Designing a minibinder against an NTP pyrophosphohydrolase

The target is an NTP pyrophosphohydrolase from Actinomyces qiguomingii.

Target sequence: MIADQMQRQLTYPTYLTEGAYFSLGVQPLPEGVRFPDELADDDPERMRYMQAAGSNRAMTIEARVPDPDGSYVHYVLEREPVADPDRWMPLSWDNGSPEPYTIDLHPEEIFTGEQAVPVFRDYIINGQLPEPQLLRTIDV

Starting binder sequence: MEVREINARVLLDGEVYRAEAVEGDRVRLEDGRTLPLSEVLFVPPDDDNVRVSAEENPSGAPVARVFRRYPDADFAPWLVSEIPLERFLERLAR

Structure prediction before any mutation:
């Protein structure tokens, strides 16, 4: 149900590519929680999510996992292990800034919408991130 | 000061109020209070499954973070998207 909606949003150009959304994501909620306002402002679960940005042809996927102490780990996801850690490519999109927002990614960290679908489906259905070798930690 | 008449509900401290207008970066409620947009959650007039938070993204751009619940999946995650804040406010206009 929600995974099917996310599949449409990731693969159709209407959403990211044509600028209806700056980003698309999913936030799991604790059992019994229906709406975000039911979480305390400092609840660590506010920092648990998976998010995509870019276009349906080329997007980044990031995930955040909270720690109980109010900190978190932030990941850039990868389709396959990075072959050359010194190779970087730019990815740019409109995030509302005056200039296009640009990040540098390894080629293996850029997904098409179709490649993103199974990743989001596993996260939505099973709460699973990819295996650790497909996760690059960014310290913030 | 720009004043935009809107048709929306807001949640504040667990209570629902009608929002009548947005005045700059503040919302005016039916009871006469004005509050920063960031202090309330918007509920569109005809969709109880949506909550919208007015925020800034890390680049400082104003966004509406839209949380959408699908009723048939009460235990499923929220679908969360970001859109331009101005676009969201235009959709609330009377």
């Amino acid at each position: 149900m929600i995974a099917d909606q996310m599949q449409r949003q990731l693969t159709y150009p209407t959403y990211l590519t044509e600028g209806a959304y700056f980003s698309l994501g999913v936030q799991p909620l604790p059992e019994g929680v229906r709406f975000p306002d039911e979480l305390a402002d400092d609840d660590p679960e506010r920092m648990r999510y998976m998010q995509a940005a870019g276009s349906n042809r080329a997007m980044t996927i990031e995930a955040r996992v909270p720690d109980p102490d109010g900190s978190y780990v932030h990941y850039v996801l990868e389709r396959e292990p990075v072959a050359d850690p010194d190779r970087w490519m730019p990815l740019s999109w409109d995030n509302g800034s005056p200039e296009p927002y640009t990040i540098d990614l390894h080629p293996e960290e850029i997904f098409t919408g179709e490649q993103a679908v199974p990743v989001f489906r596993d996260y939505i259905i099973n709460g699973q991130l990819p295996e650790p070798q497909l996760l690059r930690t960014i310290d913030v | 000061m720009e004043v935009r008449e809107i048709n929306a509900r807001v949640l504040l401290d667990g209570e629902v109020y009608r929002a009548e207008a947005v005045e700059g970066d503040r919302v005016r409620l039916e009871d006469g209070r004005t509050l920063p947009l960031s202090e309330v959650l918007f509920v569109p007039p005809d969709d109880d499954n949506v909550r919208v938070s007015a925020e800034e993204n890390p680049s400082g751009a104003p966004v509406a973070r839209v949380f959408r619940r699908y009723p048939d999946a009460d235990f499923a995650p929220w679908l969360v998207s970001e859109i331009p804040l101005e676009r969201f406010l235009e959709r609330l206009a009377r």

All structures and binding outcomes here are computed, with interfaces judged from predicted models rather than measured.

1. How does the binder's Ala76→Gly variant stack up against the baseline, the starting design, on binding? Result: Roughly level in the prediction, so the baseline stays. This loop position only grazes the target, at Ile2 before the mutation and Leu29 after it. The lost methyl group apparently contributes little.

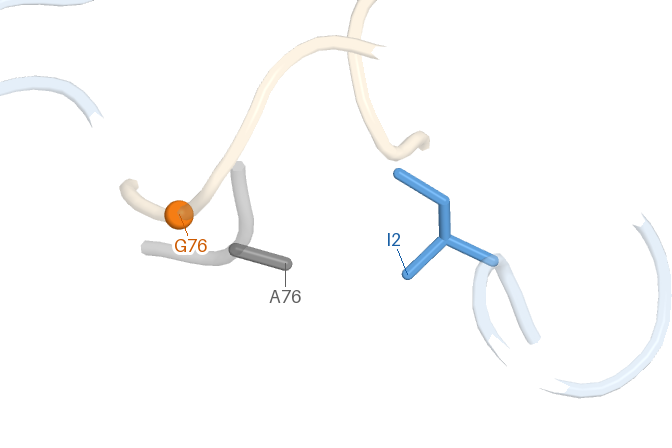
Ala76→Gly near target Ile2, with the old side chain in gray, the new one in orange and the target's residues in blue. These views use one predicted model apiece and draw its polar contacts as dashes; a bond that most other predictions lack is treated as absent in the text.

2. Does Tyr70→Lys make this a better binder? Result: No, it is predicted to be about the same and is not kept. The binder's loop tyrosine rests against target Ile2 and Gln5, while lysine lies against Met1 and Ile2. Lysine's long hydrocarbon stem may stand in for the ring, suggesting that this spot does not need an aromatic residue.

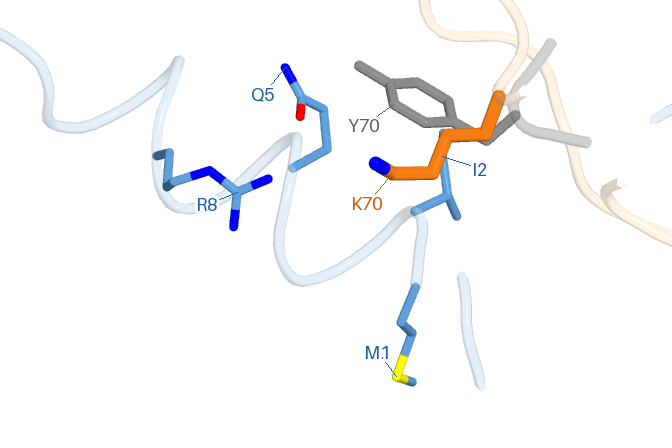
Tyr70→Lys beside target Met1, Ile2, Gln5 and Arg8.

3. Up, down or flat: how do Leu79→Asp, Pro84→Trp and Arg87→Leu together affect binding? Result: Far down in the prediction, and all are discarded. In the baseline, the binder's Leu79 sits against Ile2, Gln5 and Met6 of a target helix, Pro84 meets target Phe22, and Arg87 hydrogen-bonds to the backbone of target Gly19 and Ala20. The variant cannot be placed reliably, so its contacts are unknown. A charge on a greasy patch, added bulk and lost hydrogen bonds could each be responsible.

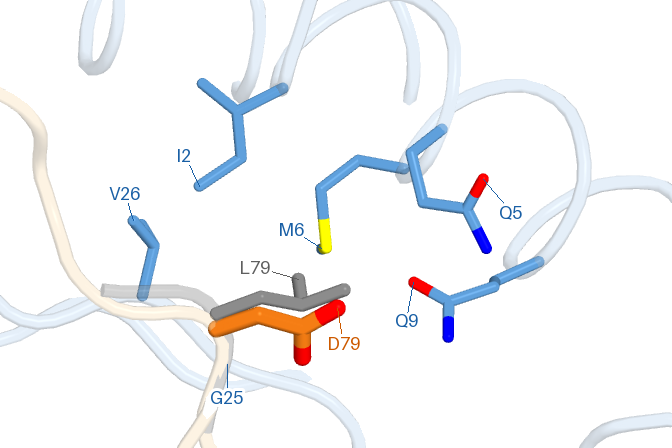
Leu79→Asp with target Ile2, Gln5, Met6, Gln9, Gly25 and Val26.

4. Would you expect Asn57→Thr with Arg87→Tyr to help the binder engage the target? Result: No, the pair is predicted to hinder engagement and is dropped. The binder's Asn57 hydrogen-bonds to the backbone of target Asn95, and its Arg87 to the target loop at Gly19 and Ala20. Shorter threonine and stiffer tyrosine may be unable to reproduce those bonds, but the modelled complex is too uncertain to show this.

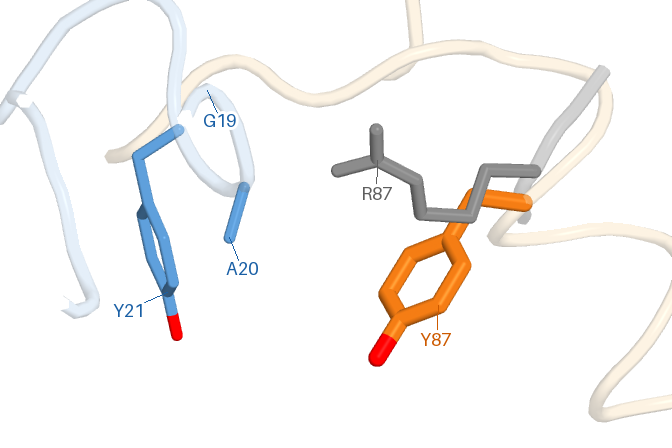
Arg87→Tyr with target Gly19, Ala20 and Tyr21.

5. Do Arg69→Lys and Ala76→Pro do anything to binding? Result: Yes, they weaken it in the prediction, and the baseline stands. The binder's Arg69 lies against target Arg34, which lysine only skims, and Pro76 makes just a glancing contact with target Leu29. Losing arginine's broad, flat tip could matter, as could proline's constraint on the loop. This round cannot separate the two.

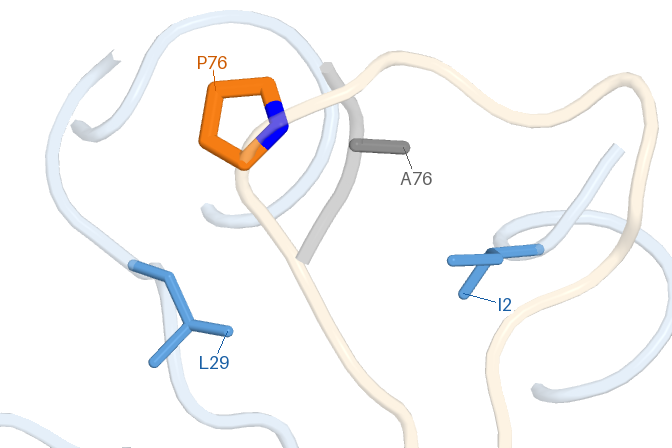
Ala76→Pro near target Ile2 and Leu29.

6. Would Ala76→Gly with Ile83→Met make a stronger or a weaker candidate? Result: Stronger, the prediction suggests, and both mutations enter the baseline. Gly76 again only brushes target Leu29, and it was neutral alone, which points to Met83 or the combination. Like isoleucine, methionine contacts target Tyr21, but its flexible, sulfur-bearing chain may fit the ring better. The binder's Val66 also reaches that tyrosine now, although some polar contacts elsewhere disappear, including the salt bridge from binder Arg51 to target Asp37.

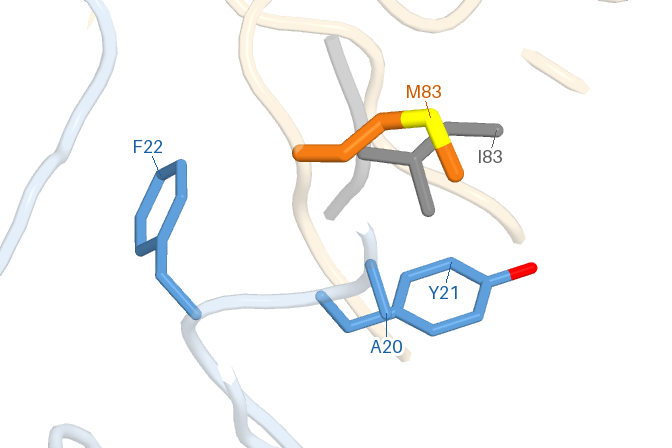
Ile83→Met beside target Ala20, Tyr21 and Phe22.

7. Where does the Glu82→Val variant stand against the new baseline? Result: Behind it on predicted binding, so glutamate stays. Position 82 lies in the binder strand that pairs with a target strand, and either residue makes backbone hydrogen bonds with target Phe22 and Ser23. Only glutamate adds side-chain hydrogen bonds to target Ser23 and Gln51. Their loss is the likely cost, even though valine generally suits a strand.

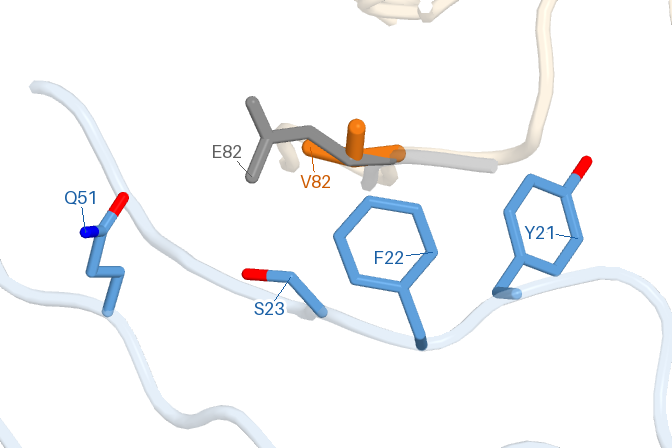
Glu82→Val with target Tyr21, Phe22, Ser23 and Gln51.

8. Is the binder improved by Arg51→Tyr and Arg87→Phe? Result: No, it is predicted to be much worse, and neither is kept. The binder's Arg51 covers target Phe35 and Pro36, whereas tyrosine retains only Phe35. In this baseline, Arg87 hydrogen-bonds to the backbone of target Ala20 and forms a salt bridge with target Asp94. Phenylalanine can do neither and hardly reaches target Gly19. Both sites lose contacts, so both may share the blame.

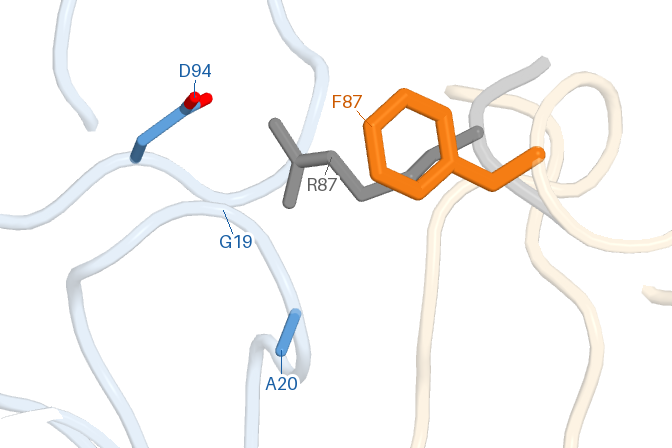
Arg87→Phe with target Gly19, Ala20 and Asp94.

9. Does Pro77→Phe send binding up, down or nowhere? Result: Up, as modelled, and Phe77 joins the baseline. At this end of the binder's pairing strand, proline contacts target Ile2 and Val26. Phenylalanine keeps those and extends to target Gln27, Pro28, Tyr123 and Ile124, a largely hydrophobic surface suited to a big ring. The binder's neighboring Gly76 also gains a backbone hydrogen bond with target Leu29. Both the added coverage and the extended pairing probably help.

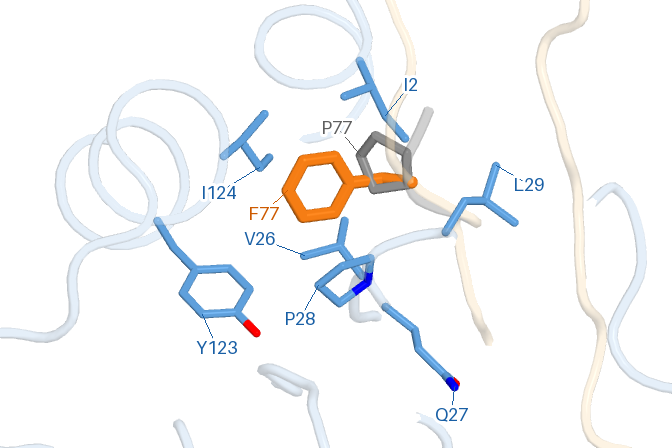
Pro77→Phe among target Ile2, Val26, Gln27, Pro28, Leu29, Tyr123 and Ile124.

10. Should Ala54→Val with Val66→Tyr help the binder engage the target? Result: Yes, the pair is predicted to help, and both are carried forward. Binder position 54 has no consistent target contact with either residue. Strand position 66 meets target Tyr21 before and after, and a ring could offer it more surface than valine does. The binder's Ser81 and Pro84 also pick up target Leu24 and Asn95, respectively. Tyr66 is the more obvious explanation, but an indirect effect of Val54 remains possible.

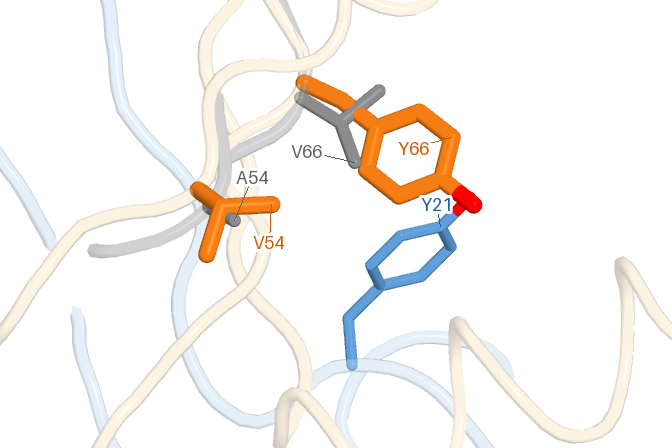
Val66→Tyr and Ala54→Val, with target Tyr21.

11. Do Leu79→Ser and Arg87→Leu change binding at all? Result: Yes, they weaken it greatly in the prediction and are rejected. The binder's Leu79 nestles against target Ile2, Gln5, Met6 and Leu24, a patch that small, polar serine scarcely reaches. Leu87 still contacts target Ala20 but gives up arginine's hydrogen bond there and its salt bridge to target Asp94. As in round 3, these positions change together, so their separate costs are unknown.

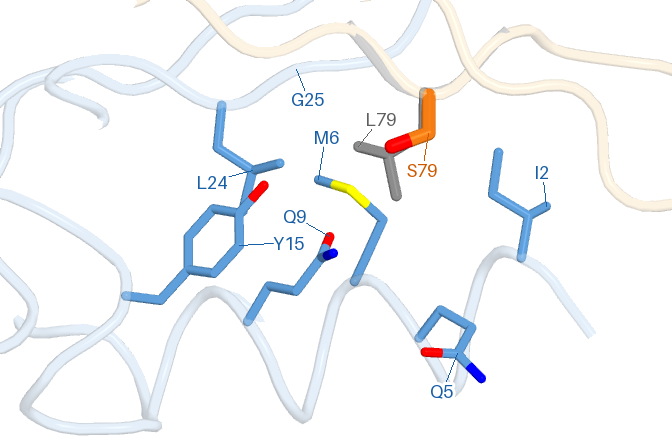
Leu79→Ser with target Ile2, Gln5, Met6, Gln9, Tyr15, Leu24 and Gly25.

12. Is the variant with Ser81→Arg and Arg91→Ser a stronger or a weaker candidate? Result: Weaker, going by the prediction, so the baseline is unchanged. The binder's Ser81 fits against target Tyr15, Tyr21 and Leu24 and hydrogen-bonds to Tyr15. Arginine loses Tyr15 and bonds to target Tyr21 instead, while binder Tyr66 loses its contact with that ring, which may reflect crowding. The binder's helical Arg91 only skirts the target and serine makes no lasting contact, but that mutation could still contribute.

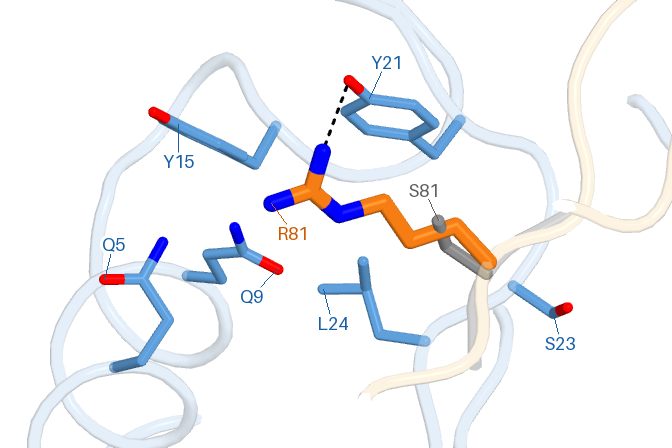
Ser81→Arg with target Gln5, Gln9, Tyr15, Tyr21, Ser23 and Leu24.

13. How do Ala73→Pro and Leu79→Ile together stack up against the baseline? Result: Roughly level on predicted binding, and the pair is not adopted. The binder's loop residue Ala73 has only a faint contact with target Met1, which proline loses. Ile79 keeps target Ile2, Gln5 and Met6 while letting go of Leu24. This patch seems to accept another hydrophobic side chain of similar size.

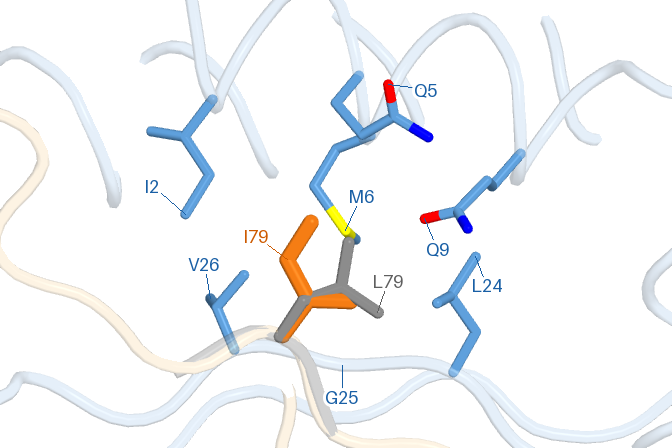
Leu79→Ile with target Ile2, Gln5, Met6, Gln9, Leu24, Gly25 and Val26.

14. Does Phe77→Ser make for a better binder? Result: No, a worse one in the prediction, so Phe77 remains. The ring spans target Val26, Gln27, Pro28, Tyr123 and Ile124. Serine makes only light contacts along the target strand and reaches neither Tyr123 nor Ile124. With round 9, this suggests that the gain depends on a large hydrophobic side chain, beyond simply removing proline.

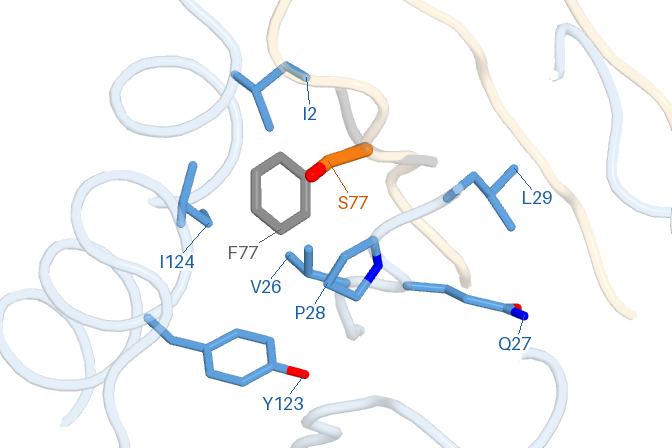
Phe77→Ser among target Ile2, Val26, Gln27, Pro28, Leu29, Tyr123 and Ile124.

15. Up, down or flat: what does Arg51→Ile do to binding? Result: Down, as computed, and arginine is retained. Both side chains lie against target Phe35 and Pro36, so the direct contacts do not explain the drop. Among other shifts, binder Trp78 loses its side-on contact with target Arg34. Arginine's charge may be useful near target Asp37, but this baseline shows no salt bridge there.

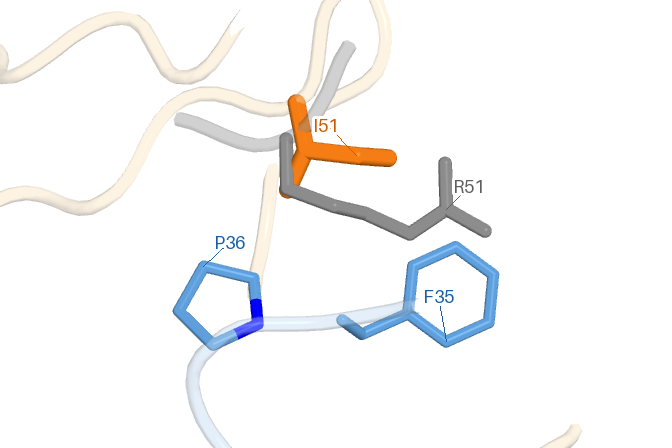
Arg51→Ile beside target Phe35 and Pro36.

16. Would you expect Ala61→Tyr, Phe75→Glu and Leu79→Ile to help engagement? Result: Yes, they are predicted to help, and all three enter the baseline. The binder's Ala61 only brushes target Asn95 and Ser97, whereas tyrosine settles against Ser97 and Pro98. Binder Phe75 has no consistent partner, but glutamate contacts target Met1, Ile2 and Ile124 and hydrogen-bonds to the backbone of Met1 and Ile2. An acidic group suits the exposed backbone NH groups at the start of a helix. Ile79 contacts the same residues as in round 13, so Tyr61 and Glu75 are the likelier contributors, though neither is tested alone.

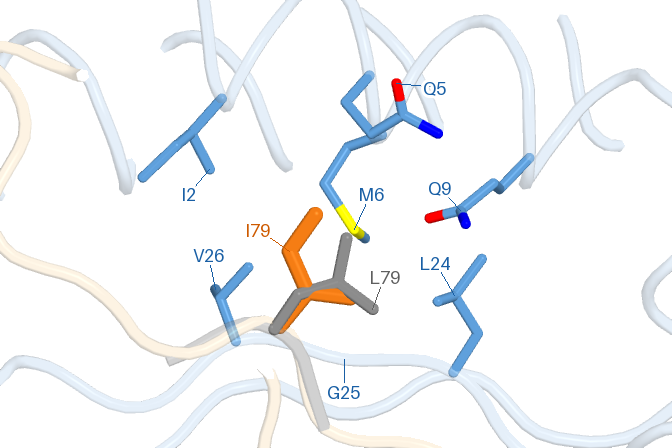
Leu79→Ile, one of this round's mutations, with target Ile2, Gln5, Met6, Gln9, Leu24, Gly25 and Val26.

The best design overall comes from round 16, with a confidently modelled interface and predicted binding far better than at the start. It carries Ala54→Val, Ala61→Tyr, Val66→Tyr, Phe75→Glu, Ala76→Gly, Pro77→Phe, Leu79→Ile and Ile83→Met.

Final binder sequence: MEVREINARVLLDGEVYRAEAVEGDRVRLEDGRTLPLSEVLFVPPDDDNVRVSVEENPSGYPVARYFRRYPDADEGFWIVSEMPLERFLERLAR

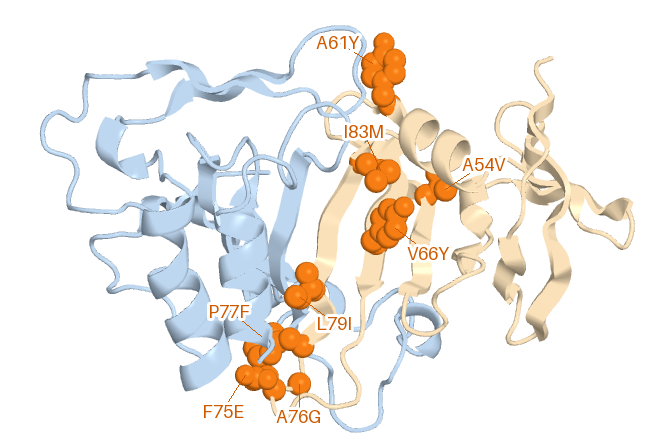
The whole final complex, with the target in pale blue, the binder in pale orange and the side chains that differ from the start as orange spheres.

What does this target want from a binder? The predictions favor a strand that pairs with the target's Phe22 to Leu29 stretch through binder positions 76, 78, 80 and 82. Along it, they favor a large hydrophobic ring at 77 and a glutamate at 82 that bonds to target Ser23 and Gln51. Both preferences rest on single mutations, as does arginine over isoleucine at 51. Binder Trp78, never varied, lies across target Leu29 and the Val33 to Pro36 segment.

With less certainty, the predictions favor leucine or isoleucine at binder position 79 against the target's first helix, and Met83, Tyr66 and a small, polar Ser81 around target Tyr21. At the edges, they favor binder Tyr61 against target Pro98, Glu75 at the target's N-terminus, and Arg87 reaching target Ala20 and Asp94. They argue against a small residue at 77 or the loss of side-chain hydrogen bonding at 82. They also caution against aspartate or serine at 79, a long side chain at 81, and leucine or an aromatic residue at 87, although each of these appears only alongside other mutations.